Lecture notes: redesigning a minibinder against a bacterial acetyltransferase

A tryptophan in a loop gives this binding site its character: a large, flat, greasy side chain, with nonpolar residues on one side and charged ones on the other. The target is the bacterial [ribosomal protein bS18]-alanine N-acetyltransferase, which acetylates the N-terminal alanine of a ribosomal protein. The binder is an 86-residue minibinder. Structures and effects on binding alike were computed with a structure prediction model; nothing was measured.

Target sequence: MCGALAPGEVIREMALEDLDEVIEIEQLSFVSPWTRRLFEETLGSSISTSFVVKRGGLTVGYIILYSVESEAHILNIAVHPEYRRKGYGASLINHVVDHFKARRVTEFFLEVREGNTGAISLYSRYGFEKIGKRKKYYTETNEDAVVMRLSLPG

Starting binder sequence: MEAREILREIKRNAEENPREGMQAFLSLMFDGGLIEHLSPRLRRAVRQFKRRFEDVKSVPFNDSRIARVADIHFRLLLKAVIREFR

The predicted pose of the binder on its target:
């Protein structure tokens, strides 16, 4: 699966009406999920862009970014556990790369847990390269992250 | 020029102390009045960040994922503000 969508599948901009399903996926995907308030504030932010992937009307994944000028940062990406390994993560990444390429973004950044080798492998196939590690931002979680960057021709 | 240098110093210090960097940035913007020199779009973005920071600083962080949103917001905003003073 090269990230192409099947008939009856669509990626579109996230709307407030999607949040119940998005939050369900978030809670199934992360030990410390974003709050509803964080989703709502981010969706209302002038620098954010968010997409959902729908299968037959059901939200099966999402991606949320901040962007300013030529930079975009993937803040959150998840696919519903029952729909993983079917190409939806790749489809979301393809979509945002195409979306922002048309809008003069030339660099994409993301942060991923060092032990998430599946996600790192996926991002590497899309041209993301490891550029460093980020020290734990807060001492409470004691976690390191790999920082990855995709650079597009300008 | 002096404002740009202060902003770059805040950027450097924020690499080690993100919350202190965010507070210093907001102090420069609001107490120091630098916000008045920004474009309307950046002024709005700075005000949105202030609200995000006030909400976040009053709640204990138990997950780096939530704190990371504020950090990314700050870093992108700071980069854009620095460019306005070139």
């Amino acid at each position: 699966m090269c990230g192409a969508l099947a008939p009856g599948e669509v990626i579109r901009e996230m709307a407030l009406e999607d949040l119940d399903e998005v939050i369900e996926i978030e809670q199934l995907s992360f030990v410390s999920p974003w709050t509803r308030r964080l989703f709502e504030e981010t969706l209302g932010s002038s620098i954010s862009t968010s997409f959902v992937v729908k299968r037959g009307g059901l939200t099966v994944g999402y991606i949320i970014l901040y962007s300013v000028e030529s930079e975009a940062h993937i803040l959150n990406i998840a696919v519903h556990p029952e729909y993983r390994r079917k190409g939806y993560g790749a489809s979301l990444i393809n979509h945002v790369v195409d979306h922002f390429k048309a809008r003069r973004v030339t660099e994409f950044f993301l942060e991923v847990r060092e032990g998430n080798t599946g996600a790192i492998s996926l991002y590497s196939r899309y041209g993301f390269e490891k550029i460093g590690k980020r020290k734990k931002y807060y001492t409470e979680t004691n976690e390191d992250a790999v920082v990855m960057r995709l650079s597009l021709p300008g | 020029m002096e404002a740009r240098e202060i902003l770059r110093e805040i950027k450097r210090n924020a690499e080690e102390n993100p919350r202190e960097g965010m507070q210093a940035f907001l102090s420069l913007m609001f107490d120091g009045g630098l916000i008045e020199h920004l474009s309307p779009r950046l002024r709005r973005a700075v005000r949105q960040f202030k609200r995000r920071f006030e909400d976040v600083k009053s709640v204990p962080f138990n997950d780096s994922r939530i704190a990371r949103v504020a950090d990314i917001h700050f870093r992108l905003l700071l980069k854009a503000v620095i460019r306005e003073f070139r």

The tryptophan is the target's W34. In the starting model, the binder's V69 packed against it and against the target's L38 and Y66. V69 belongs to the binder's fourth helix, which also placed I72, H73 and L76 over a patch containing the target's I47, Y66, V68, H73 and L75. Charged pairs surrounded that patch: the binder's D71 with the target's R134, R68 with E111, K79 with E71, and R83 with E69. The third helix added Q48 near S46, R52 near E41 and Y66, and D55 near R37. Below, "the template" is the best design so far, and each candidate is compared with it.

1. The first candidate carried R to Y at position 68 and I to V at position 72. It was this double variant whose binding to the target was assessed, and that binding was predicted to be on par with the template's, so the template stayed as it was. The binder's R68 had paired with the target's E111; Y68 packed on E111 and L75 instead. V72 still packed on H73 and L75, and also reached Y66. A plausible reading is that tyrosine's aromatic ring made up for the lost charge pair.

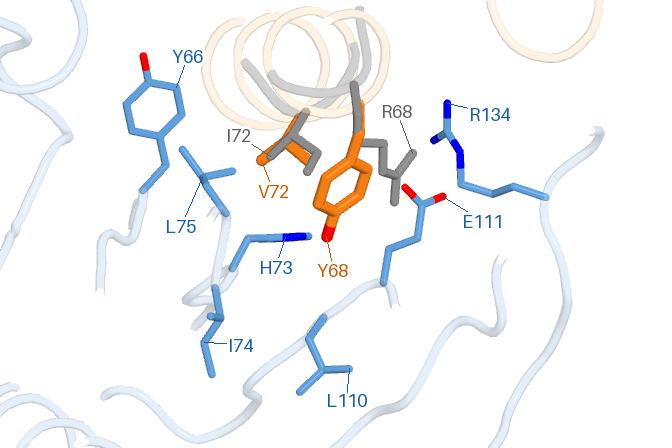
Close-up of R68Y and I72V, with the old side chains in gray, the new ones in orange and target residues including L75, E111 and R134 in blue. The close-ups each come from a single predicted structure, whose polar contacts are dashed; the text goes by what most predictions agree on, which may be fewer bonds.

2. The next candidate combined D to I at position 55 with L to R at position 76. The predicted verdict was reduced binding, by a wide margin, and neither replacement was kept. In the template, the binder's D55 paired with the target's R37 but also sat near the like-charged E41, while L76 packed on Y66, V68 and H73. The model gave no reliable placement for the new side chains. Placing a charged arginine in a largely nonpolar patch probably hurt, but the pair was not separated.

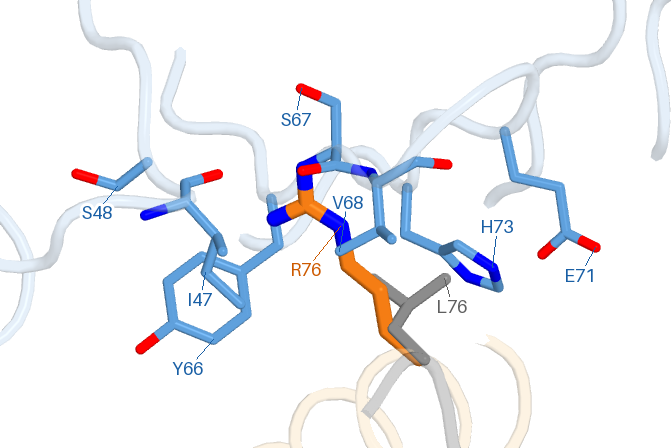
Close-up of L76R, the variant laid onto the earlier design's pose, near the target's Y66, V68 and H73.

3. Here the replacements were P to W at position 18 and A to M at position 67. The candidate's modelled grip on the target neither tightened nor loosened, and the template carried on unchanged. The binder's P18 had only grazed the target's Y137, and A67 had packed on Y138. Neither W18 nor M67 held a lasting contact. Larger nonpolar side chains evidently do not guarantee more interface; these two may simply have pointed elsewhere.

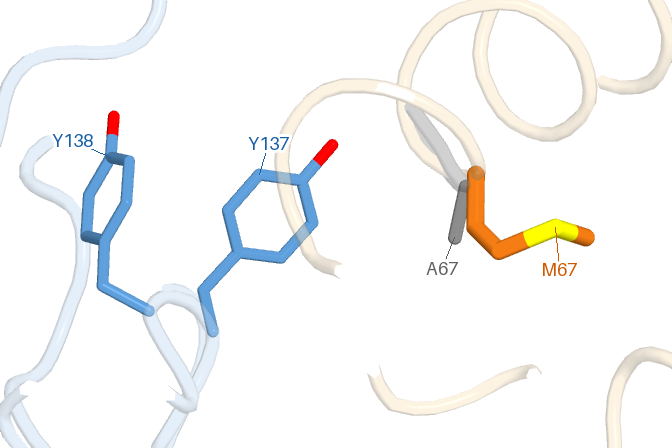
Close-up of A67M beside the target's Y137 and Y138.

4. This candidate paired S to A at position 64 with R to A at position 83. Classification of the double mutant: affinity-neutral, as predicted, so the template was retained. The binder's S64 had brushed Y138, T141 and E143 of the target; A64 packed on Y137. At position 83, alanine could not replace arginine's charge, and the salt bridge with the target's E69 disappeared. Since the ranking held, that surface pair was probably worth little in this setting.

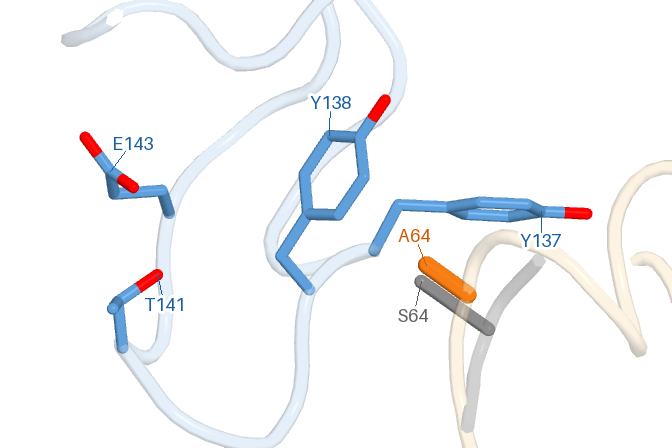
Close-up of S64A with the target's Y137, Y138, T141 and E143.

5. Two acidic positions changed next: D to S at position 55 and D to E at position 71. Honestly, the mutant looked like a wash in the predictions, and the template was left alone. S55 lost the salt bridge that the binder's D55 had made with the target's R37. E71 kept the pairing with R134, though not the packing on Y137. Glutamate carries the same charge as aspartate, which likely explains why that salt bridge survived.

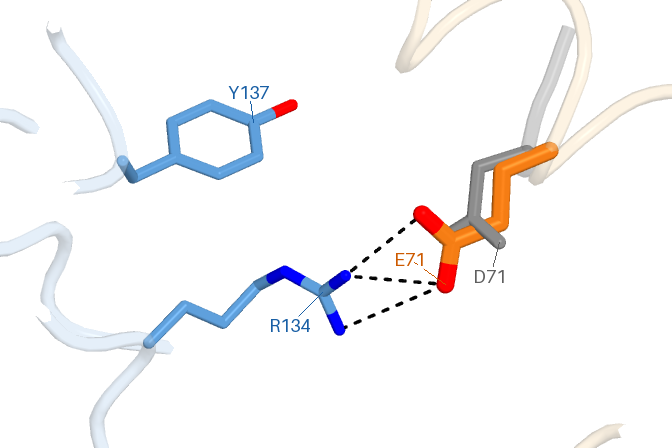
Close-up of D71E facing the target's R134 and Y137.

6. The replacements were R to I at position 52 and L to A at position 76. With them, the binder was predicted to bind the target just as before, and the template did not change. The binder's R52 had paired with the target's E41 and hydrogen-bonded to Y66; I52 packed on L38 instead. A76 kept only the contact with H73, giving up Y66 and V68. The new nonpolar contact at 52 may have offset some of the loss at 76.

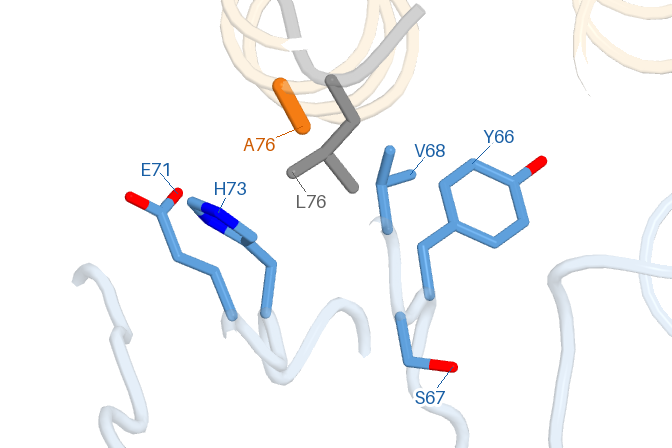
Close-up of L76A among the target's Y66, S67, V68, E71 and H73.

7. Three replacements arrived together: D to N at position 63, I to L at position 72 and R to Y at position 83. It was this triple variant whose predicted binding was assessed, and it came out on par with the template, which therefore stood. The binder's N63 only skimmed S32, P33 and E140 of the target. L72 still packed on H73 and L75, as might be expected from a nonpolar side chain of similar size. Y83 packed on E69 where arginine had formed a salt bridge.

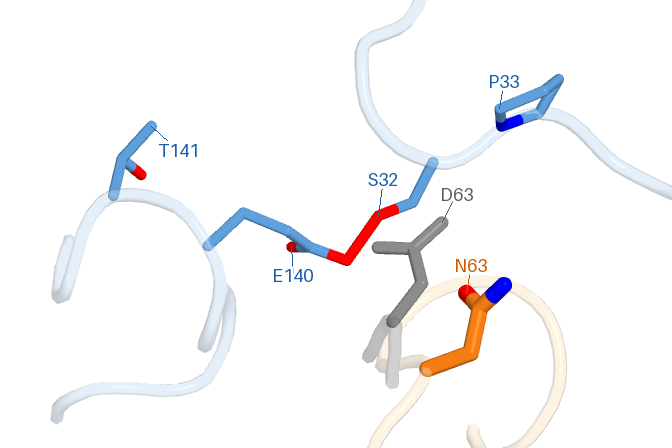
Close-up of D63N near the target's S32, P33, E140 and T141.

8. This candidate held R to K at position 41, R to S at position 68 and I to V at position 72. The predicted verdict was unchanged binding, and none of the three was carried forward. The binder's R41 had hardly met the target's S46, and K41 made no lasting contact. S68 gave up the salt bridge with E111 and packed on Y137. V72 stayed against H73 and L75. The small, uncharged serine suggests that the original charge at 68 was not essential here.

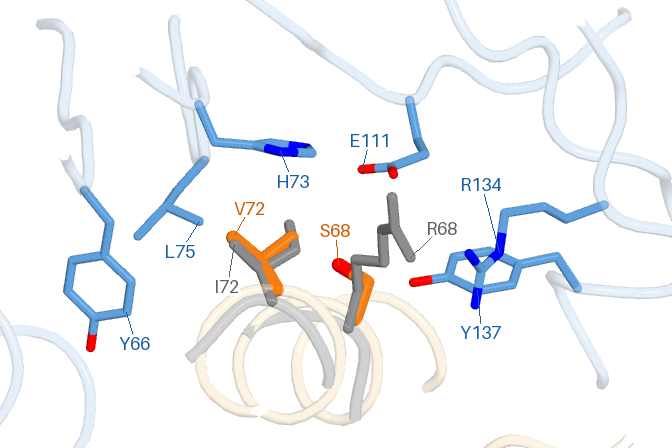
Close-up of I72V and R68S with the target's Y66, H73, L75, E111, R134 and Y137.

9. The replacements were D to R at position 63 and L to V at position 76. The candidate's computed grip on the target neither tightened nor loosened; the template remained in place. The binder's R63 merely grazed S32 and T35 of the target, despite the reversed charge. V76 still packed on V68 and H73 but no longer on Y66. Valine is smaller than leucine yet just as nonpolar, which probably helped it stay in the patch.

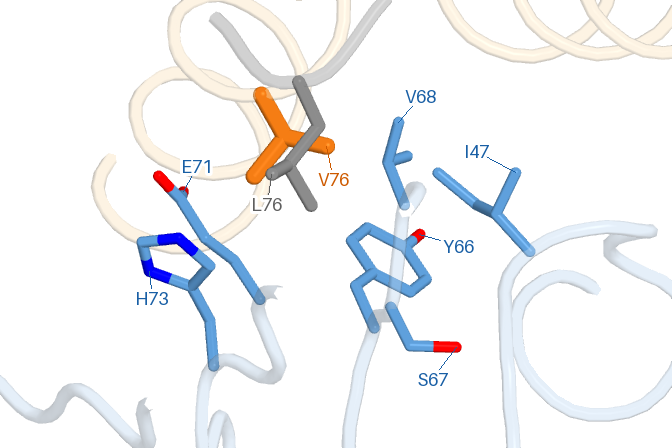
Close-up of L76V with the target's I47, Y66, S67, V68, E71 and H73.

10. Three positions on the fourth helix changed: A to I at 67, D to F at 71 and L to T at 76. Classification of the triple mutant: affinity-reducing, as predicted, and the template was kept. The starting side chains had touched the target's Y138, paired with R134, and packed on Y66, V68 and H73, respectively. No dependable pose emerged for their successors. Phenylalanine cannot form a salt bridge with R134, a possible contributor, but the loss cannot be assigned to any one replacement.

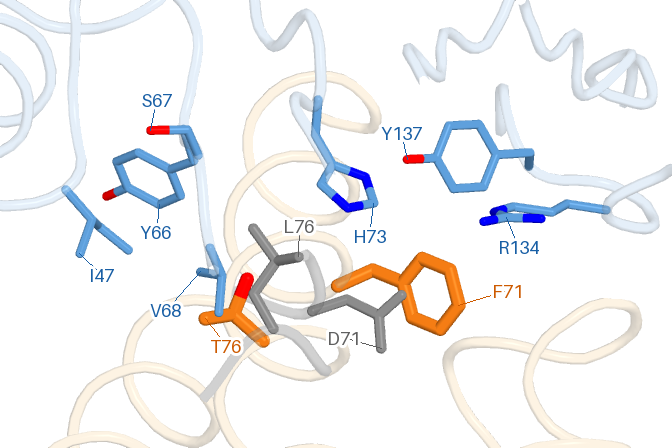
Close-up of L76T and D71F near the target's I47, Y66, S67, V68, H73, R134 and Y137.

11. This candidate brought R to V at position 19, R to G at position 41 and A to S at position 67. Honestly, the mutant looked like a wash, by prediction, and the template went forward unaltered. Position 19 of the binder had no lasting contact with the target before or after. G41 lost a faint touch on S46, and S67 lost the packing on Y138. These positions probably contributed little to begin with.

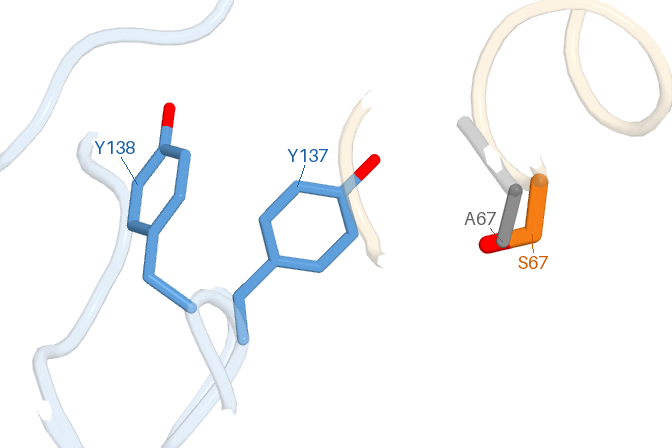
Close-up of A67S beside the target's Y137 and Y138.

12. The replacements were Q to E at position 48 and D to N at position 63. With them, the binder was predicted to bind the target far more avidly, and both entered the template. The binder's Q48 had hydrogen-bonded to the target's S46. E48 bonded to both S45 and S46, including the backbone of S46, and packed on both. N63 only brushed E140. A charged carboxylate can hydrogen-bond strongly to serines, a likely source of benefit, although the pair was never split.

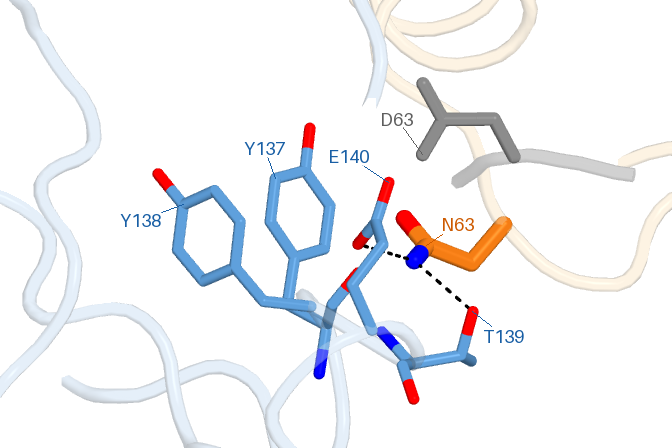
Close-up of D63N, the old binder laid onto the new pose, with the target's Y137, Y138, T139 and E140.

13. Onto that new template went R to L at position 52, R to H at position 65 and I to V at position 72. It was this triple variant whose binding was predicted to be stronger than the template's, and all three were carried forward. The binder's L52 packed on the target's E41, replacing a hydrogen bond to Y66. H65 kept W34 and the backbone of S32 but gave up E26, F30 and N76. V72 packed on Y66, H73 and L75. The contacts do not fully explain the gain.

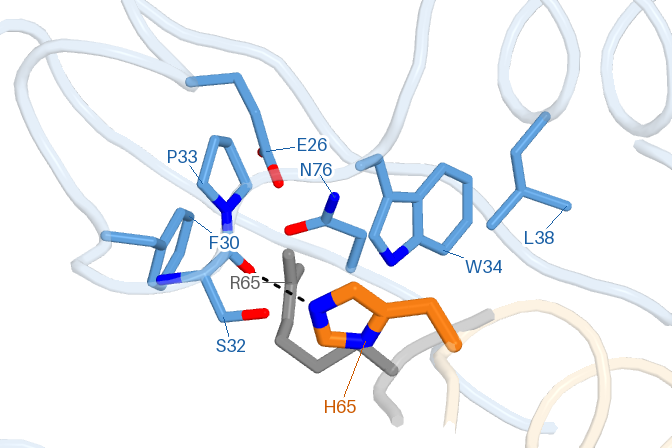
Close-up of R65H with the target's E26, F30, S32, P33, W34, L38 and N76.

14. The next candidate carried D to S at position 55, R to Y at position 68 and H to Y at position 73. The predicted verdict was unchanged binding, so the template kept its own residues. S55 lost the pairing with the target's R37. The binder's R68 had by now turned to Y137, Y138 and E140; Y68 instead hydrogen-bonded to the target's H73 and packed on E111. Y73 still packed on I47 and Y66, plausibly because tyrosine is aromatic, like histidine.

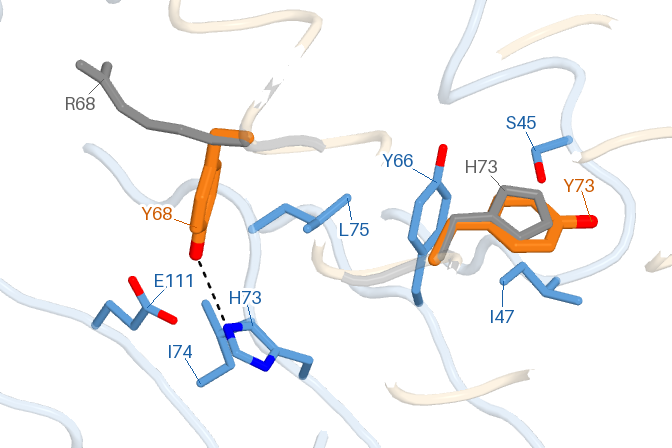
Close-up of R68Y and H73Y with the target's S45, I47, Y66, H73, I74, L75 and E111.

15. A pair seen earlier returned in the new setting: D to S at position 55 and D to E at position 71. The candidate's grip on the target loosened greatly in the prediction, and the template was unchanged. S55 packed on the target's R37 without a salt bridge. E71 retained the salt bridge with R134 and added a hydrogen bond to Y137. Elsewhere, the binder's H65 left the backbone of S32 for E26 and F30, and I66 lost L38. These shifts accompanied the drop but do not prove its cause.

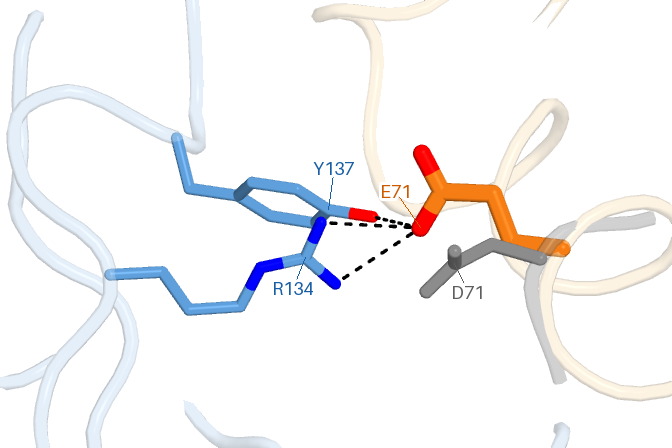
Close-up of D71E facing the target's R134 and Y137 in the later template.

16. Here V to N at position 56 and R to A at position 86 joined D to E at position 71. Classification of the triple mutant: affinity-reducing, as predicted, and the template persisted. The binder's positions 56 and 86 had no lasting contact with the target in either version, and E71 still formed its salt bridge with R134. The listed contacts offer no explanation, and the three replacements cannot be told apart.

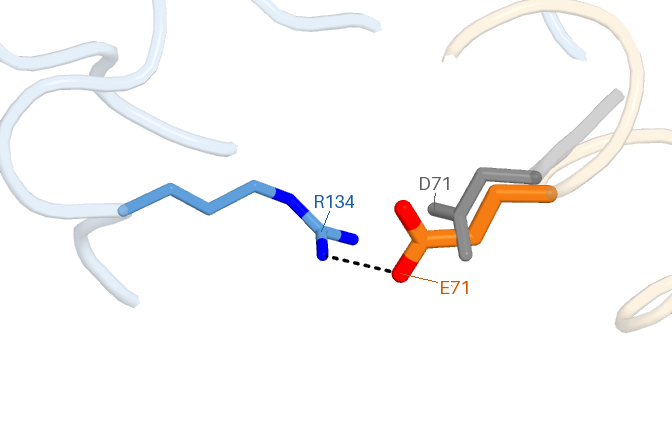
Close-up of D71E facing the target's R134.

17. The replacements were E to N at position 48 and D to Q at position 71. Honestly, the mutant looked like a large step backward in the predictions, and the template was preserved. N48 lost every contact that the binder's E48 had made with the target's S45 and S46. Q71 lost the salt bridge with R134 and only skimmed Y137. Both replacements removed a negative charge, a reasonable explanation for the decline, though their shares are unknown.

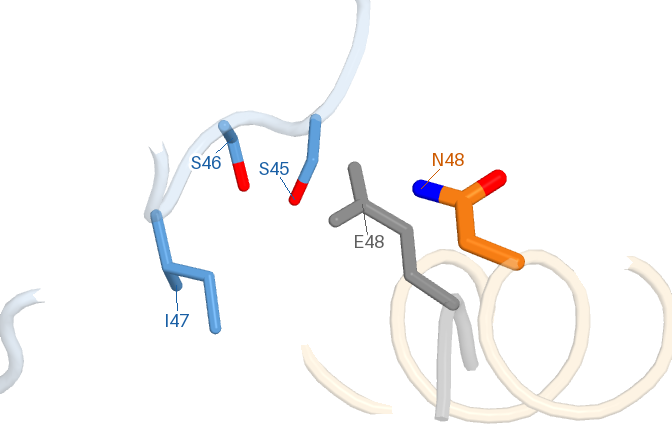
Close-up of E48N with the target's S45, S46 and I47.

18. This candidate restored arginine with H to R at position 65 and added R to Y at position 68. With them, the binder was predicted to bind the target less avidly, and neither was adopted. R65 regained E26, F30 and N76 of the target while keeping W34 and the backbone of S32. Y68 packed on L75 and E111, abandoning Y137, Y138 and E140. The binder's R83 also lost its pairing with the target's E71. The richer contacts at 65 did not translate into a better prediction, and the contacts do not say why.

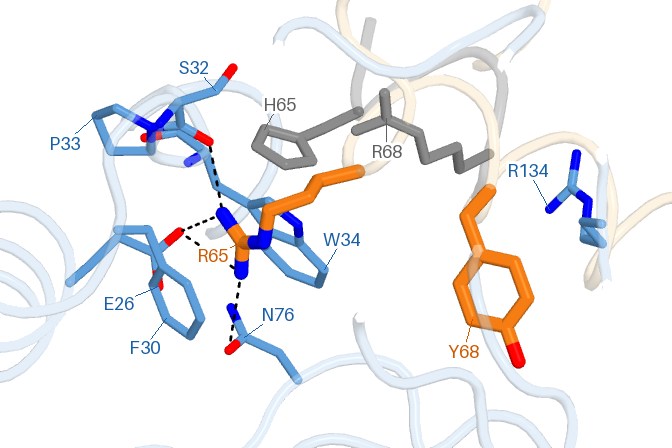
Close-up of H65R and R68Y with the target's E26, F30, S32, P33, W34, N76 and R134.

19. The last candidate put phenylalanine at two positions: R to F at 41 and V to F at 72. It was this double variant whose binding was predicted to be weaker than the template's, which was again retained. F41 gained packing on the target's I47. F72 kept H73 and L75, lost Y66 and moved against E111. Phenylalanine is much bulkier than valine and may have fitted the patch poorly, but the two replacements were not tested apart.

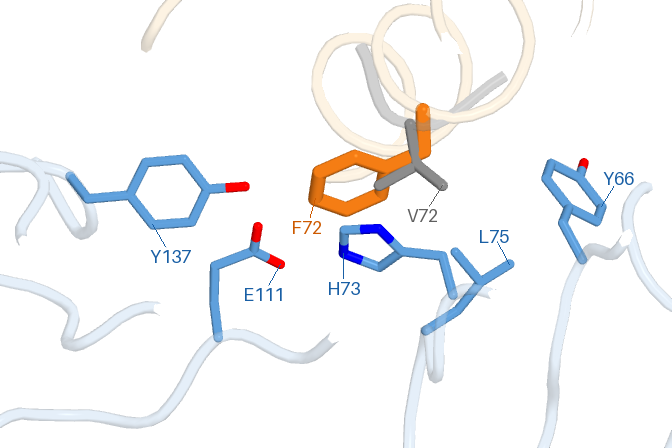
Close-up of V72F with the target's Y66, H73, L75, E111 and Y137.

The overall best was therefore the template set by candidate 13. It differed from the start by Q48E, R52L, D63N, R65H and I72V, and was predicted to bind far better than the starting design.

Final binder sequence: MEAREILREIKRNAEENPREGMQAFLSLMFDGGLIEHLSPRLRRAVREFKRLFEDVKSVPFNNSHIARVADVHFRLLLKAVIREFR

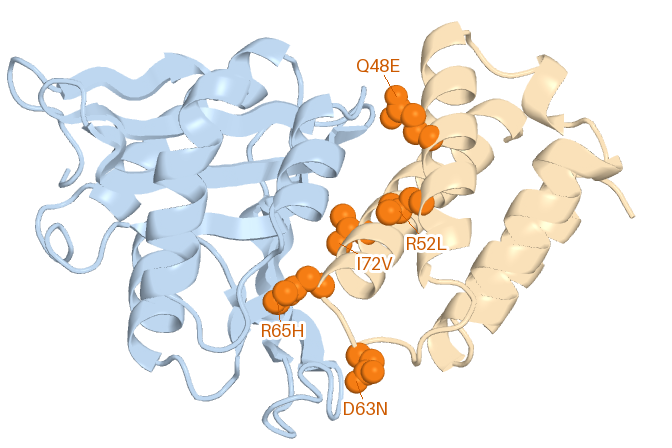
The whole final complex, with the target in pale blue, the binder in pale orange and the side chains that differ from the start as orange spheres.

What does this target want from a binder? Beside the target's S45 and S46, the predictions favor glutamate at binder position 48: the strongest gain included it, and a severe loss included its change to asparagine. Over Y66, H73 and L75, they favor a modest nonpolar side chain at 72. Valine, isoleucine and leucine were all tolerated there, whereas phenylalanine appeared in a weaker pair. At 76, leucine could shrink to valine or alanine without a predicted cost, but arginine and threonine appeared only in losing combinations.

Near the target's W34, histidine at 65 belonged to the best design, and restoring arginine accompanied a loss. At 52, a nonpolar side chain was acceptable, and leucine was part of an improvement. Opposite R134, aspartate at 71 is the cautious choice. Glutamate was neutral early but appeared in losing sets later, despite keeping its salt bridge, so the later template seemed less forgiving.

Other positions looked more permissive. Serine at 55 was neutral in two of its three settings, position 68 accepted tyrosine or serine in several, and 83 accepted alanine or tyrosine in the starting design. V69, which packs on W34, L38 and Y66, and K79, which pairs with the target's E71, were never varied; their contacts argue for keeping them, but their importance is untested. Above all, the predictions advise against charge in the nonpolar patch, excess bulk at 72, and judging a replacement by its contacts alone.